# Covering a Tryptophan: What Does This Site Ask of a Binder?

What should a small protein place against a tryptophan, a broad, flat and greasy side chain, when charged residues sit close by? That is the puzzle at one site on diacylglyceryl transferase from Rhodobacterales; the chain used here may be one domain of it. The binder is a minibinder of 88 residues.

Target sequence: MLDNDETDPLEIVENLAEKRDWEFNRIGDDHVAIVIEGLWRNYFMSLSKSHMADGMIKLVCTFELVAKEKYSDKLYEVLNLINQEVWIGSFSYCQEKELIMFRYGVSFTEILNPTYEQMSNLLEKSFEYCERYYPVFQMVYSGKSNVMDALDLVLGVTNGEA

Starting binder sequence: MSRKEEVQELIEKAEELIPILEKLEKVDFIRELSQLLKFNAEKAIRRMKRKKREGVSEEEVERFKETVRRKEKAAELLEKLAEKIASR

Predicted starting complex, target first:
């Protein structure tokens, strides 16, 4: 049973993180930070309420890329191609921090808050995209493969009749 | 989704990649993926030790051990694949 007056979407996020045994911290009234232990890497997920647009929830999920020799210029090509494949959100590269960022903004009205299932799907899809594409970004960034061979990792899984 | 279900899903994803990685024949990439899994497993061990000091249940500790074991197995499979390709 959902009670619009008493349901804080960030409380839903905290409950989800707790059930999944993800480390999380609530930061003020408007921000939850989560550390997710994935297969490849830890992902740092941030969910926040927008101060600028009432009823907006913003998700940002980041992960580091690590290499001795860095092929940052190839990231723009692979970002363009991967962003054509994702249905929601988008990936970008933060050069100053050497992070890939997945960003996804959702707008809700004050009358309708997101359901538990909607918040669960938001977190789960975001995590899934980071897991799916992390090795592609890392392989290109570290110079271990060209863009097209790296993308075969993702396309091959699809062609593997998943 | 329970922690056990999440661990199973992650391992299935890694195993699905093996045929694709074999076709790519990029030994350095495969070894990098194996090292990432080993590094992630080591982080999970450190987290488990911290949680034991905080008094989590024996059942929770066993779930963490299962997660570590599965990641180490996936890393071993990738290492064997890399060695197989490198010996061609």
């Amino acid at each position: 049973m959902l009670d619009n007056d008493e349901t804080d979407p960030l409380e839903i996020v905290e409950n989800l993180a707790e059930k999944r045994d993800w480390e999380f911290n609530r930061i003020g009234d408007d921000h939850v930070a989560i550390v997710i232990e994935g297969l490849w890497r830890n992902y740092f997920m941030s969910l926040s309420k927008s101060h600028m647009a009432d009823g907006m929830i913003k998700l940002v999920c980041t992960f580091e890329l690590v290499a001795k020799e860095k092929y940052s210029d190839k990231l723009y090509e692979v970002l363009n191609l991967i962003n054509q494949e994702v249905w929601i959100g988008s990936f970008s590269y933060c050069q100053e921090k050497e992070l890939i960022m997945f960003r996804y903004g959702v707008s809700f009205t004050e009358i309708l808050n997101p359901t538990y299932e909607q918040m669960s799907n938001l977190l789960e899809k975001s995590f899934e995209y980071c897991e799916r594409y992390y090795p592609v970004f890392q392989m290109v960034y570290s110079g271990k493969s060209n863009v097209m061979d790296a993308l075969d990792l993702v396309l091959g899984v699809t062609n593997g009749e998943a | 989704m329970s922690r056990k279900e999440e661990v199973q899903e992650l391992i299935e994803k890694a195993e699905e990649l093996i045929p694709i990685l074999e076709k790519l024949e990029k030994v350095d990439f495969i070894r990098e993926l194996s090292q990432l899994l080993k590094f992630n497993a080591e982080k999970a061990i450190r987290r488990m030790k911290r949680k034991k000091r905080e008094g989590v249940s024996e059942e929770e500790v066993e779930r963490f051990k299962e997660t570590v074991r599965r990641k180490e197995k996936a890393a071993e499979l990738l290492e064997k694949l890399a060695e197989k390709i490198a010996s061609r």

The tryptophan is the target's W40. It lies on a strand beside L39 and R41, with the acidic residues D21, E23 and E37 also in the site. Helical residues, among them Y134, Q138 and L153, complete the surface.

Nobody has measured binding here: every structure and every outcome below comes from a structure prediction model. Each step tests its edits on the baseline, the best design so far, and the baseline changes only when a step is predicted to improve it. At the outset the baseline is the starting design, for which the model offers no dependable placement on the target.

## Step 1: E6R

**Problem:** Binder residue E6 sits on helix 1. With no trustworthy starting pose, its contacts are unknown. Is this binder improved by E6R, which swaps a negative side chain for a positive one?

**Solution:** It appears so; predicted binding is better, and E6R joins the baseline. R6 now hydrogen-bonds to the backbone of the target's R20 and D21 and rests against W22. A likely reason is charge: a positive side chain suits the neighborhood of acidic D21 better than a negative one.

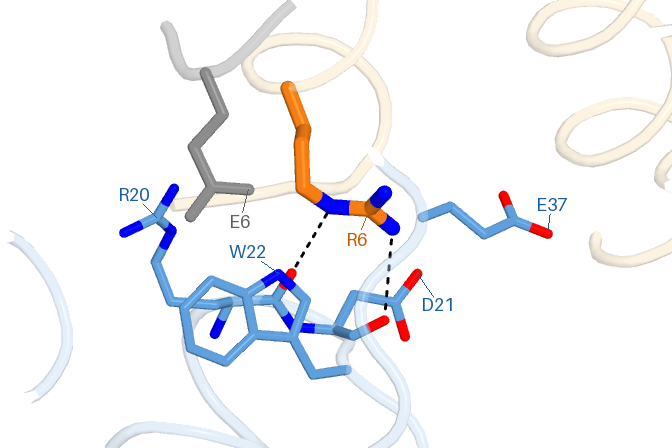
Close-up of E6R, with the old side chain in gray, the new one in orange and target residues R20, D21, W22 and E37 in blue. Only one of the repeated predictions is pictured each time, with dashes for its possible hydrogen bonds; the discussion ignores those that don't recur across predictions.

## Step 2: L17P

**Problem:** L17, in the middle of helix 1, lies against the target's W40 and L153. True or false: L17P strengthens predicted binding to the target?

**Solution:** False; predicted binding gets far weaker, and the baseline stands. The model no longer finds a reliable pose, so there are no new contacts to read. Proline disrupts helices, and that probably costs more here than the lost leucine alone.

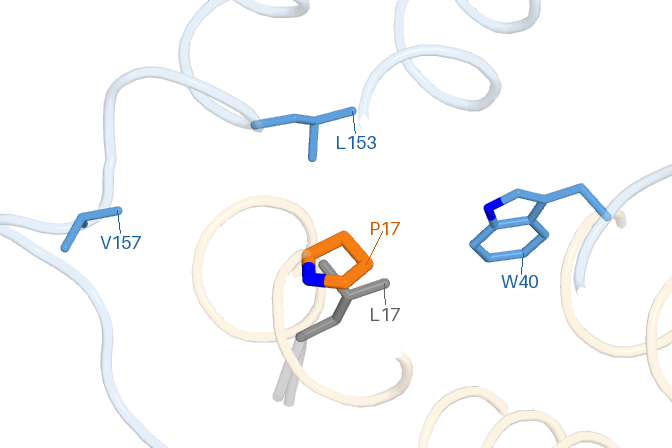
Close-up of L17P with target residues W40, L153 and V157.

## Step 3: L37K

**Problem:** L37 is on helix 2, where it covers the target's L39 and W40. How would L37K, which puts a charge on this greasy spot, change the predicted interaction?

**Solution:** It would weaken it greatly, by the model's estimate, so L37 stays. The pose becomes unreliable. The probable reason is polarity: a charged lysine is a poor replacement for leucine against a leucine and a tryptophan.

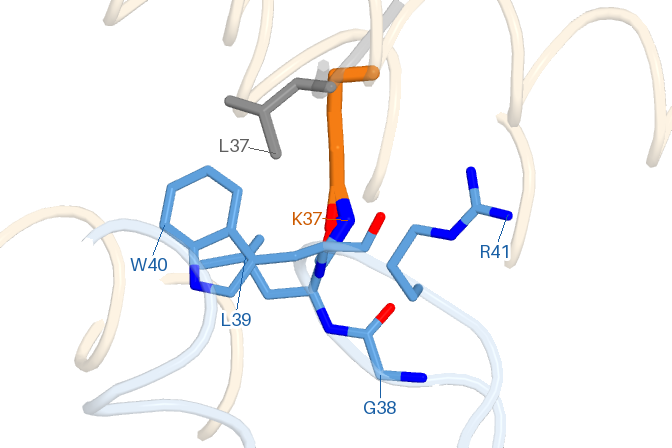
Close-up of L37K with target residues G38, L39, W40 and R41.

## Step 4: S2G

**Problem:** S2 lies in the loop before helix 1 and makes only a faint contact with the target's K19. When you have a moment, consider how the S2G variant compares with the baseline in predicted affinity.

**Solution:** It matches the baseline closely, so the edit is not carried forward. G2 has no lasting contact with the target. Glycine has no side chain to offer, but the serine was apparently contributing little.

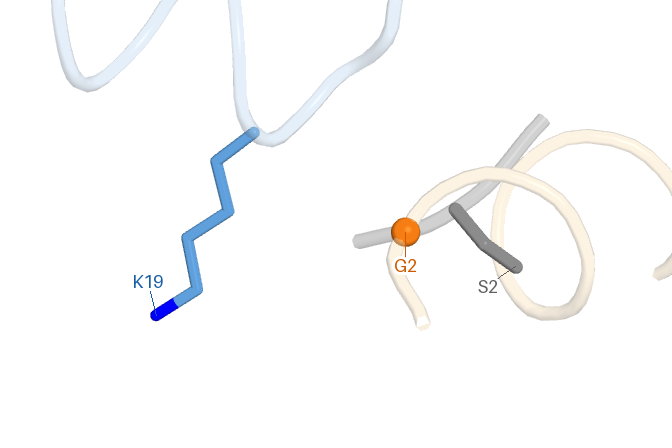
Close-up of S2G with target residue K19.

## Step 5: L37M

**Problem:** Return to L37, still against the target's L39 and W40. Methionine is also greasy and of similar size. Is this binder improved by L37M?

**Solution:** It appears not; predicted binding worsens by a large margin, and the baseline keeps its leucine. Again the model gives no dependable pose. Greasiness alone does not seem to be enough; the shape of leucine may matter too, though without a pose the contacts cannot confirm it.

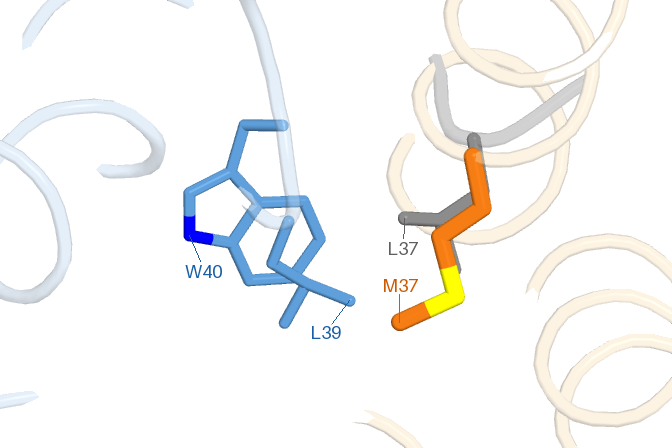
Close-up of L37M with target residues L39 and W40.

## Step 6: E32D

**Problem:** E32, on helix 2, lies alongside the target's M139 and K144. Aspartate keeps the negative charge on a shorter side chain. True or false: E32D strengthens predicted binding?

**Solution:** False; binding is predicted to be weaker, and the edit is dropped. No reliable pose comes with it. Since the charge is unchanged, the shorter reach is a plausible culprit.

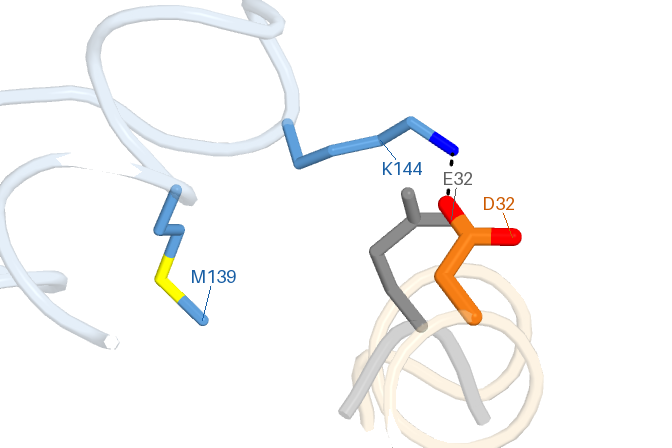
Close-up of E32D with target residues M139 and K144.

## Step 7: L36I + R63I

**Problem:** Two edits arrive together. L36, on helix 2, touches the target's Q138; R63, on helix 3, has no lasting target contact. How would L36I + R63I change the predicted interaction?

**Solution:** It would strengthen it, the model suggests, and both edits enter the baseline. I36 keeps Q138 and adds W40 and Y134, while I63 still touches nothing steadily. Elsewhere, K26 gains M139, and D28 and F29 gain K144; in exchange, I20 loses G156, L24 loses D152 and F29 loses S145. The wider greasy contact at I36 may help, but the pair was tested only as a pair, so neither edit can claim the gain.

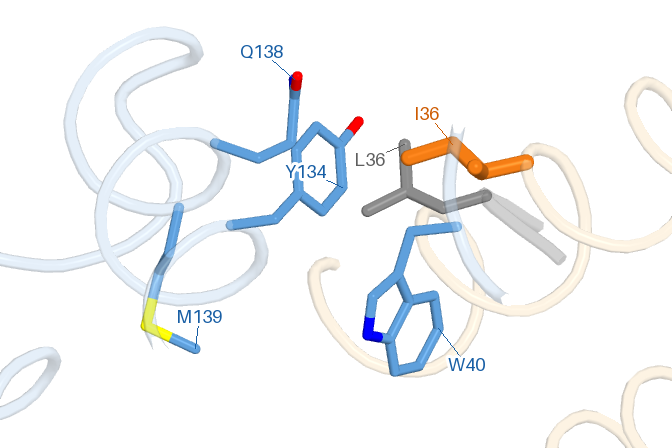
Close-up of L36I with target residues W40, Y134, Q138 and M139.

## Step 8: F29D

**Problem:** F29, near the start of helix 2, lies against the target's P135, Q138, M139 and K144. Aspartate is smaller and negatively charged. When you have a moment, ask how the F29D variant compares with the baseline in predicted affinity.

**Solution:** It matches the baseline closely, and F29 remains. D29 keeps M139 and K144, loses P135 and Q138, and gains a hydrogen bond to S145. Around it, I20 regains G156, L33 reaches P135 and N40 hydrogen-bonds to the backbone of W40, while K26 loses M139 and E32 its hydrogen bond to Q138. Perhaps a negative charge near K144 makes up for the lost aromatic surface.

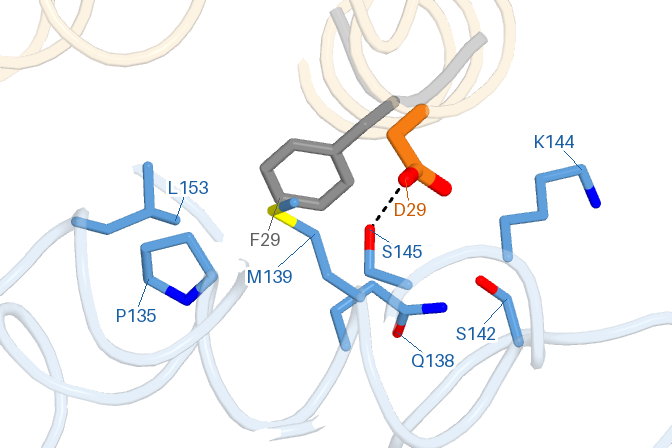
Close-up of F29D with target residues P135, Q138, M139, S142, K144, S145 and L153.

## Step 9: L10A

**Problem:** L10, on helix 1, covers the target's G38 and L39. Alanine removes most of that side chain. Is this binder improved by L10A?

**Solution:** It appears not; predicted binding is essentially unchanged, so the baseline keeps L10. A10 retains only a light touch on L39. Meanwhile I20 gains G156 and V157, and I63 gains D21. Those new contacts may offset the smaller side chain.

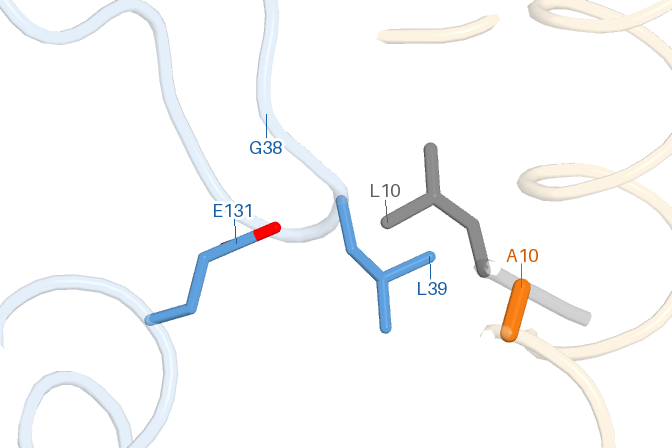
Close-up of L10A with target residues G38, L39 and E131.

## Step 10: L24R + K26P

**Problem:** L24, near the end of helix 1, rests on the target's L153. K26, in the loop that follows, touches M139, S145 and D149 and forms a salt bridge with D149. True or false: L24R + K26P strengthens predicted binding?

**Solution:** False; binding is predicted to be far weaker, and neither edit is kept. The model loses confidence in the pose. One edit puts a charge where a leucine met a leucine, and the other removes the positive partner of D149. Either could hurt, and this step cannot separate them.

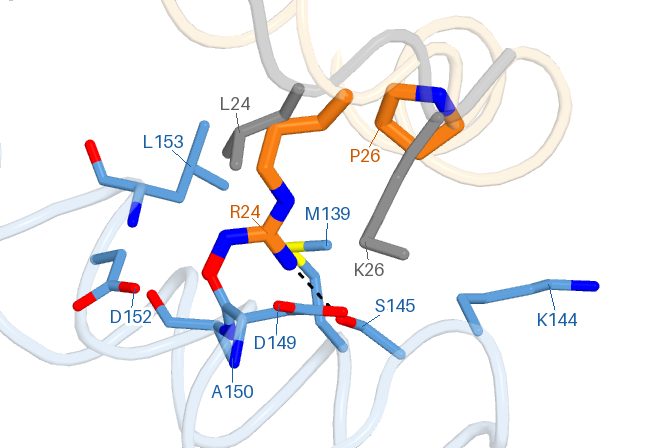
Close-up of L24R + K26P with target residues M139, K144, S145, D149, A150, D152 and L153.

## Step 11: L21I

**Problem:** L21, on helix 1, also lies against the target's L153. Isoleucine has the same atoms in a different branching pattern. How would L21I change the predicted interaction?

**Solution:** It would weaken it severely, according to the model, so the baseline is unchanged. No dependable pose survives. Size and greasiness are preserved, which leaves side-chain shape as a possible reason, but the contacts do not explain so large a drop.

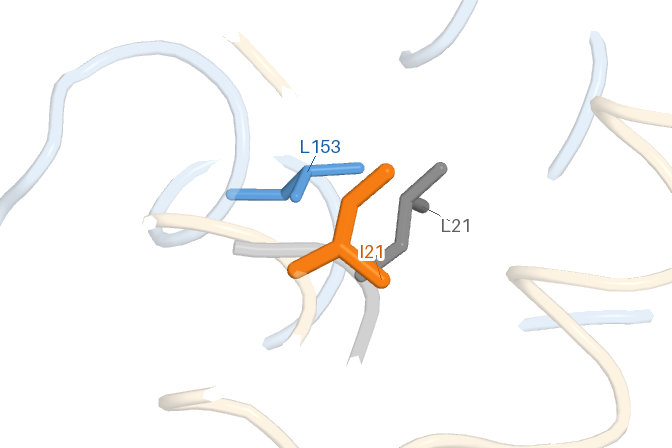
Close-up of L21I with target residue L153.

## Step 12: E60K

**Problem:** E60 sits on helix 3 without a steady contact to the target. Lysine reverses its charge. When you have a moment, weigh the E60K variant against the baseline in predicted affinity.

**Solution:** It outperforms the baseline in the prediction, and K60 is carried forward. The new lysine forms a salt bridge with the target's D21. I20 also gains G156 and V157, while R47 loses its contact with E23. Opposite charges attract, so the pairing with D21 is the likeliest reason.

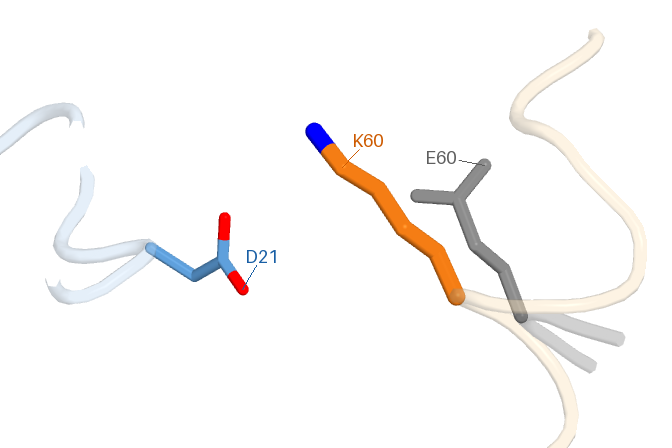
Close-up of E60K with target residue D21.

## Step 13: E32Q + K51A

**Problem:** Both edits are on helix 2. E32 now hydrogen-bonds to the target's Q138 and S142 and lies against Q138; K51 forms a salt bridge with E23. Is this binder improved by E32Q + K51A?

**Solution:** It appears not; predicted binding worsens sharply, and the baseline stands. Q32 keeps S142 but loses Q138, and A51 has no lasting target contact. E9 gains a salt bridge with R20, and L78 reaches W40, evidently without rescuing the design. Both edits remove a charge, so the loss may be electrostatic, but the pair hides which one matters more.

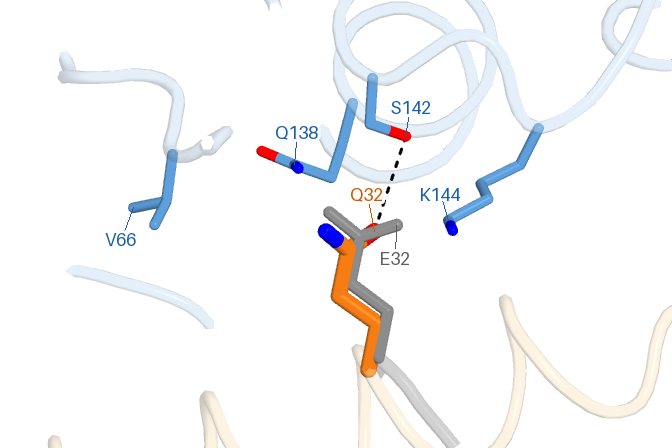
Close-up of E32Q with target residues V66, Q138, S142 and K144.

## Step 14: E32Y

**Problem:** E32 has the same contacts as in the previous step: hydrogen bonds to the target's Q138 and S142, and packing against Q138. Tyrosine is larger, aromatic and uncharged. True or false: E32Y strengthens predicted binding?

**Solution:** False; predicted binding gets weaker, and E32 stays. Yet Y32 keeps both hydrogen bonds and adds M139 and K144 to its contact with Q138. F29 gains S145 but loses P135, L24 loses D149, and N40 gains W40, including a hydrogen bond to its backbone. More contact does not mean a better prediction here; the missing negative charge near K144 may be the reason.

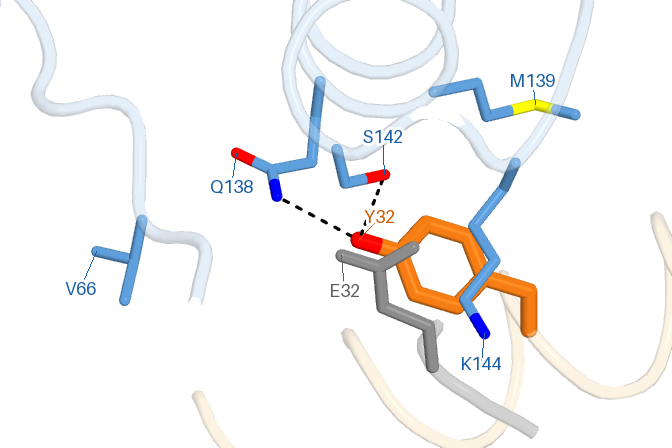
Close-up of E32Y with target residues V66, Q138, M139, S142 and K144.

## Step 15: I36L

**Problem:** I36, on helix 2, now lies against the target's Y134 and Q138. This edit restores the original leucine at that one position. How would I36L change the predicted interaction?

**Solution:** It would weaken it greatly, the model indicates, so isoleucine is retained. L36 touches the same two residues, and the one listed loss is elsewhere: E32's hydrogen bond to S142. Side-chain shape may favor isoleucine, but the contacts do not account for the size of the effect.

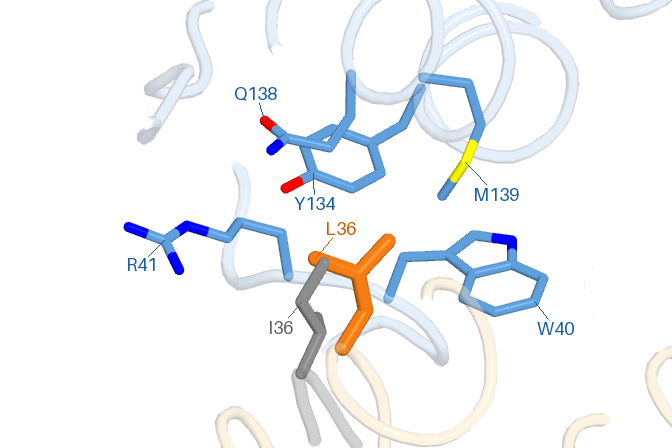
Close-up of I36L with target residues W40, R41, Y134, Q138 and M139.

## Step 16: I20T + K26Q

**Problem:** I20, on helix 1, covers the target's L153, G156 and V157. K26, in the loop, touches M139 and forms a salt bridge with D149. When you have a moment, judge how the I20T + K26Q variant compares with the baseline in predicted affinity.

**Solution:** It falls far short of the baseline in the prediction, and both edits are set aside. No reliable pose remains. Threonine is more polar than isoleucine, and glutamine lacks the charge that attracts D149. Both changes look unfavorable, but their shares cannot be told apart.

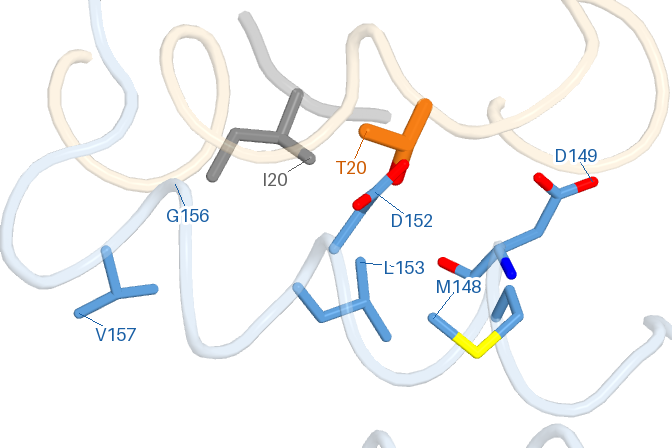
Close-up of I20T, laid onto the earlier design's pose, with target residues M148, D149, D152, L153, G156 and V157.

## Step 17: A74F

**Problem:** A74, on helix 3, has no steady contact with the target. Phenylalanine is far larger and aromatic. Is this binder improved by A74F?

**Solution:** It appears so; predicted binding is better, and F74 enters the baseline. The new ring lies against the target's L39 and W40. R3 also gains a salt bridge with E37 and a hydrogen bond to the backbone of D21, and L10 gains F127. The simplest inference is that a large aromatic side chain covers greasy surface that alanine leaves untouched.

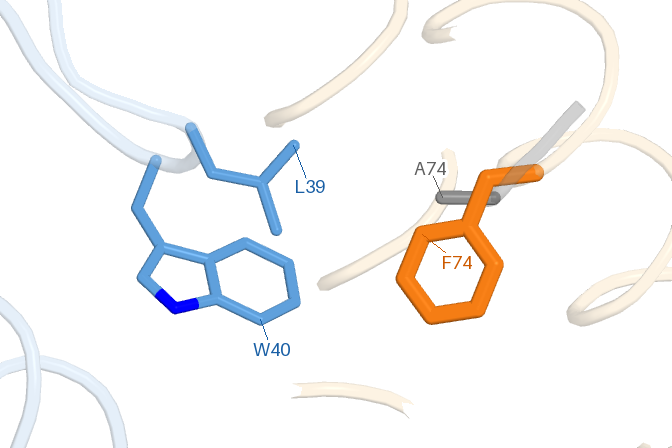
Close-up of A74F with target residues L39 and W40.

## Step 18: L37A + K49E

**Problem:** Both edits are on helix 2. L37 covers the target's L39 and W40, while K49 has no lasting target contact. True or false: L37A + K49E strengthens predicted binding?

**Solution:** False; predicted binding gets far weaker, and the baseline is kept. Neither A37 nor E49 holds a steady contact. F29 gains S145 and E32 gains M139 and K144, but L10 loses F127, I11 loses L39 and L24 loses D149. Alanine is too small to replace leucine's greasy surface, a likely contributor, though the paired edit prevents a clean verdict.

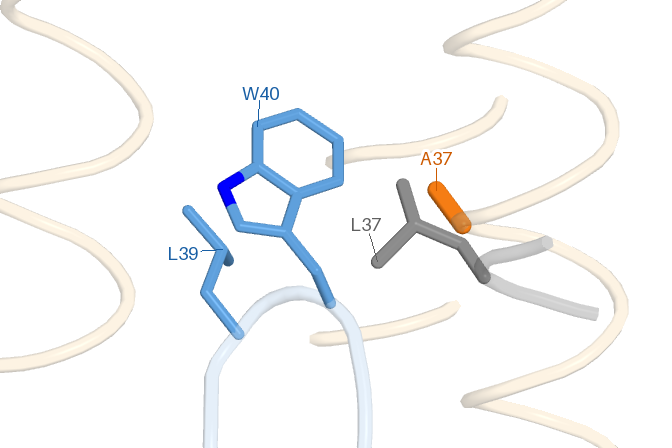
Close-up of L37A with target residues L39 and W40.

## The Best Design

The overall best is the baseline after A74F. It carries E6R, L36I + R63I, E60K and A74F, and it is predicted to be far better than the starting design, with a confident modelled interface.

Final binder sequence: MSRKERVQELIEKAEELIPILEKLEKVDFIRELSQILKFNAEKAIRRMKRKKREGVSEEKVEIFKETVRRKEKFAELLEKLAEKIASR

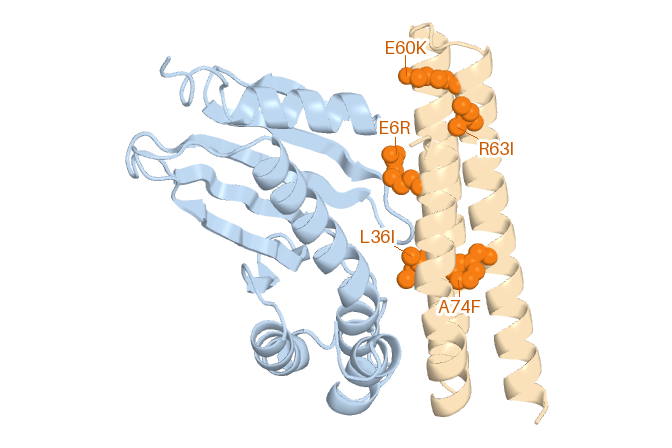
The whole final complex, with the target in pale blue, the binder in pale orange and the side chains that differ from the start as orange spheres.

## What Does This Target Want From a Binder?

The predictions favor a greasy center. Binder residues A14, L33, I36, L37 and F74 meet the target's W40, and L10, I11, L37 and F74 meet L39. Position 37 favors leucine: lysine and methionine each do far worse, as does alanine in its paired test. Position 36 favors isoleucine over leucine when that swap is tested alone. On helix 1, L17, I20 and L24 cover the target's helical side, around L153, G156 and D149. Proline at 17 is strongly disfavored, and so is isoleucine at 21. Polar replacements at 20 and 24 also look unwise, although each was tested alongside a change at K26.

Around that center, the predictions favor matched charges. Positive side chains suit the acidic patches: R3 and K60 pair with D21, R3 and K71 with E37, R47 and K51 with E23, and K26 with D149. The support is clearest for K60, which was tested alone, and less certain for K51 and K26, which were changed only in pairs. R6 fits the same region through the backbone of R20. Near K144, position 32 favors glutamate: the shorter aspartate and the uncharged tyrosine both do worse, and glutamine does far worse in its pair. One blemish remains, since K43 sits close to the like-charged R41; no step tests a remedy.

Some positions are forgiving. S2G, F29D and L10A barely shift the prediction, although L10 was tested before F74 arrived and its contacts have since grown.

So what should a designer avoid? The predictions speak against charge on the greasy center, proline within the helix, and a lost or shortened negative side chain at position 32. They also caution against judging an edit by its contacts alone: E32Y gains contacts and fares worse, while I36L keeps its own and fares far worse.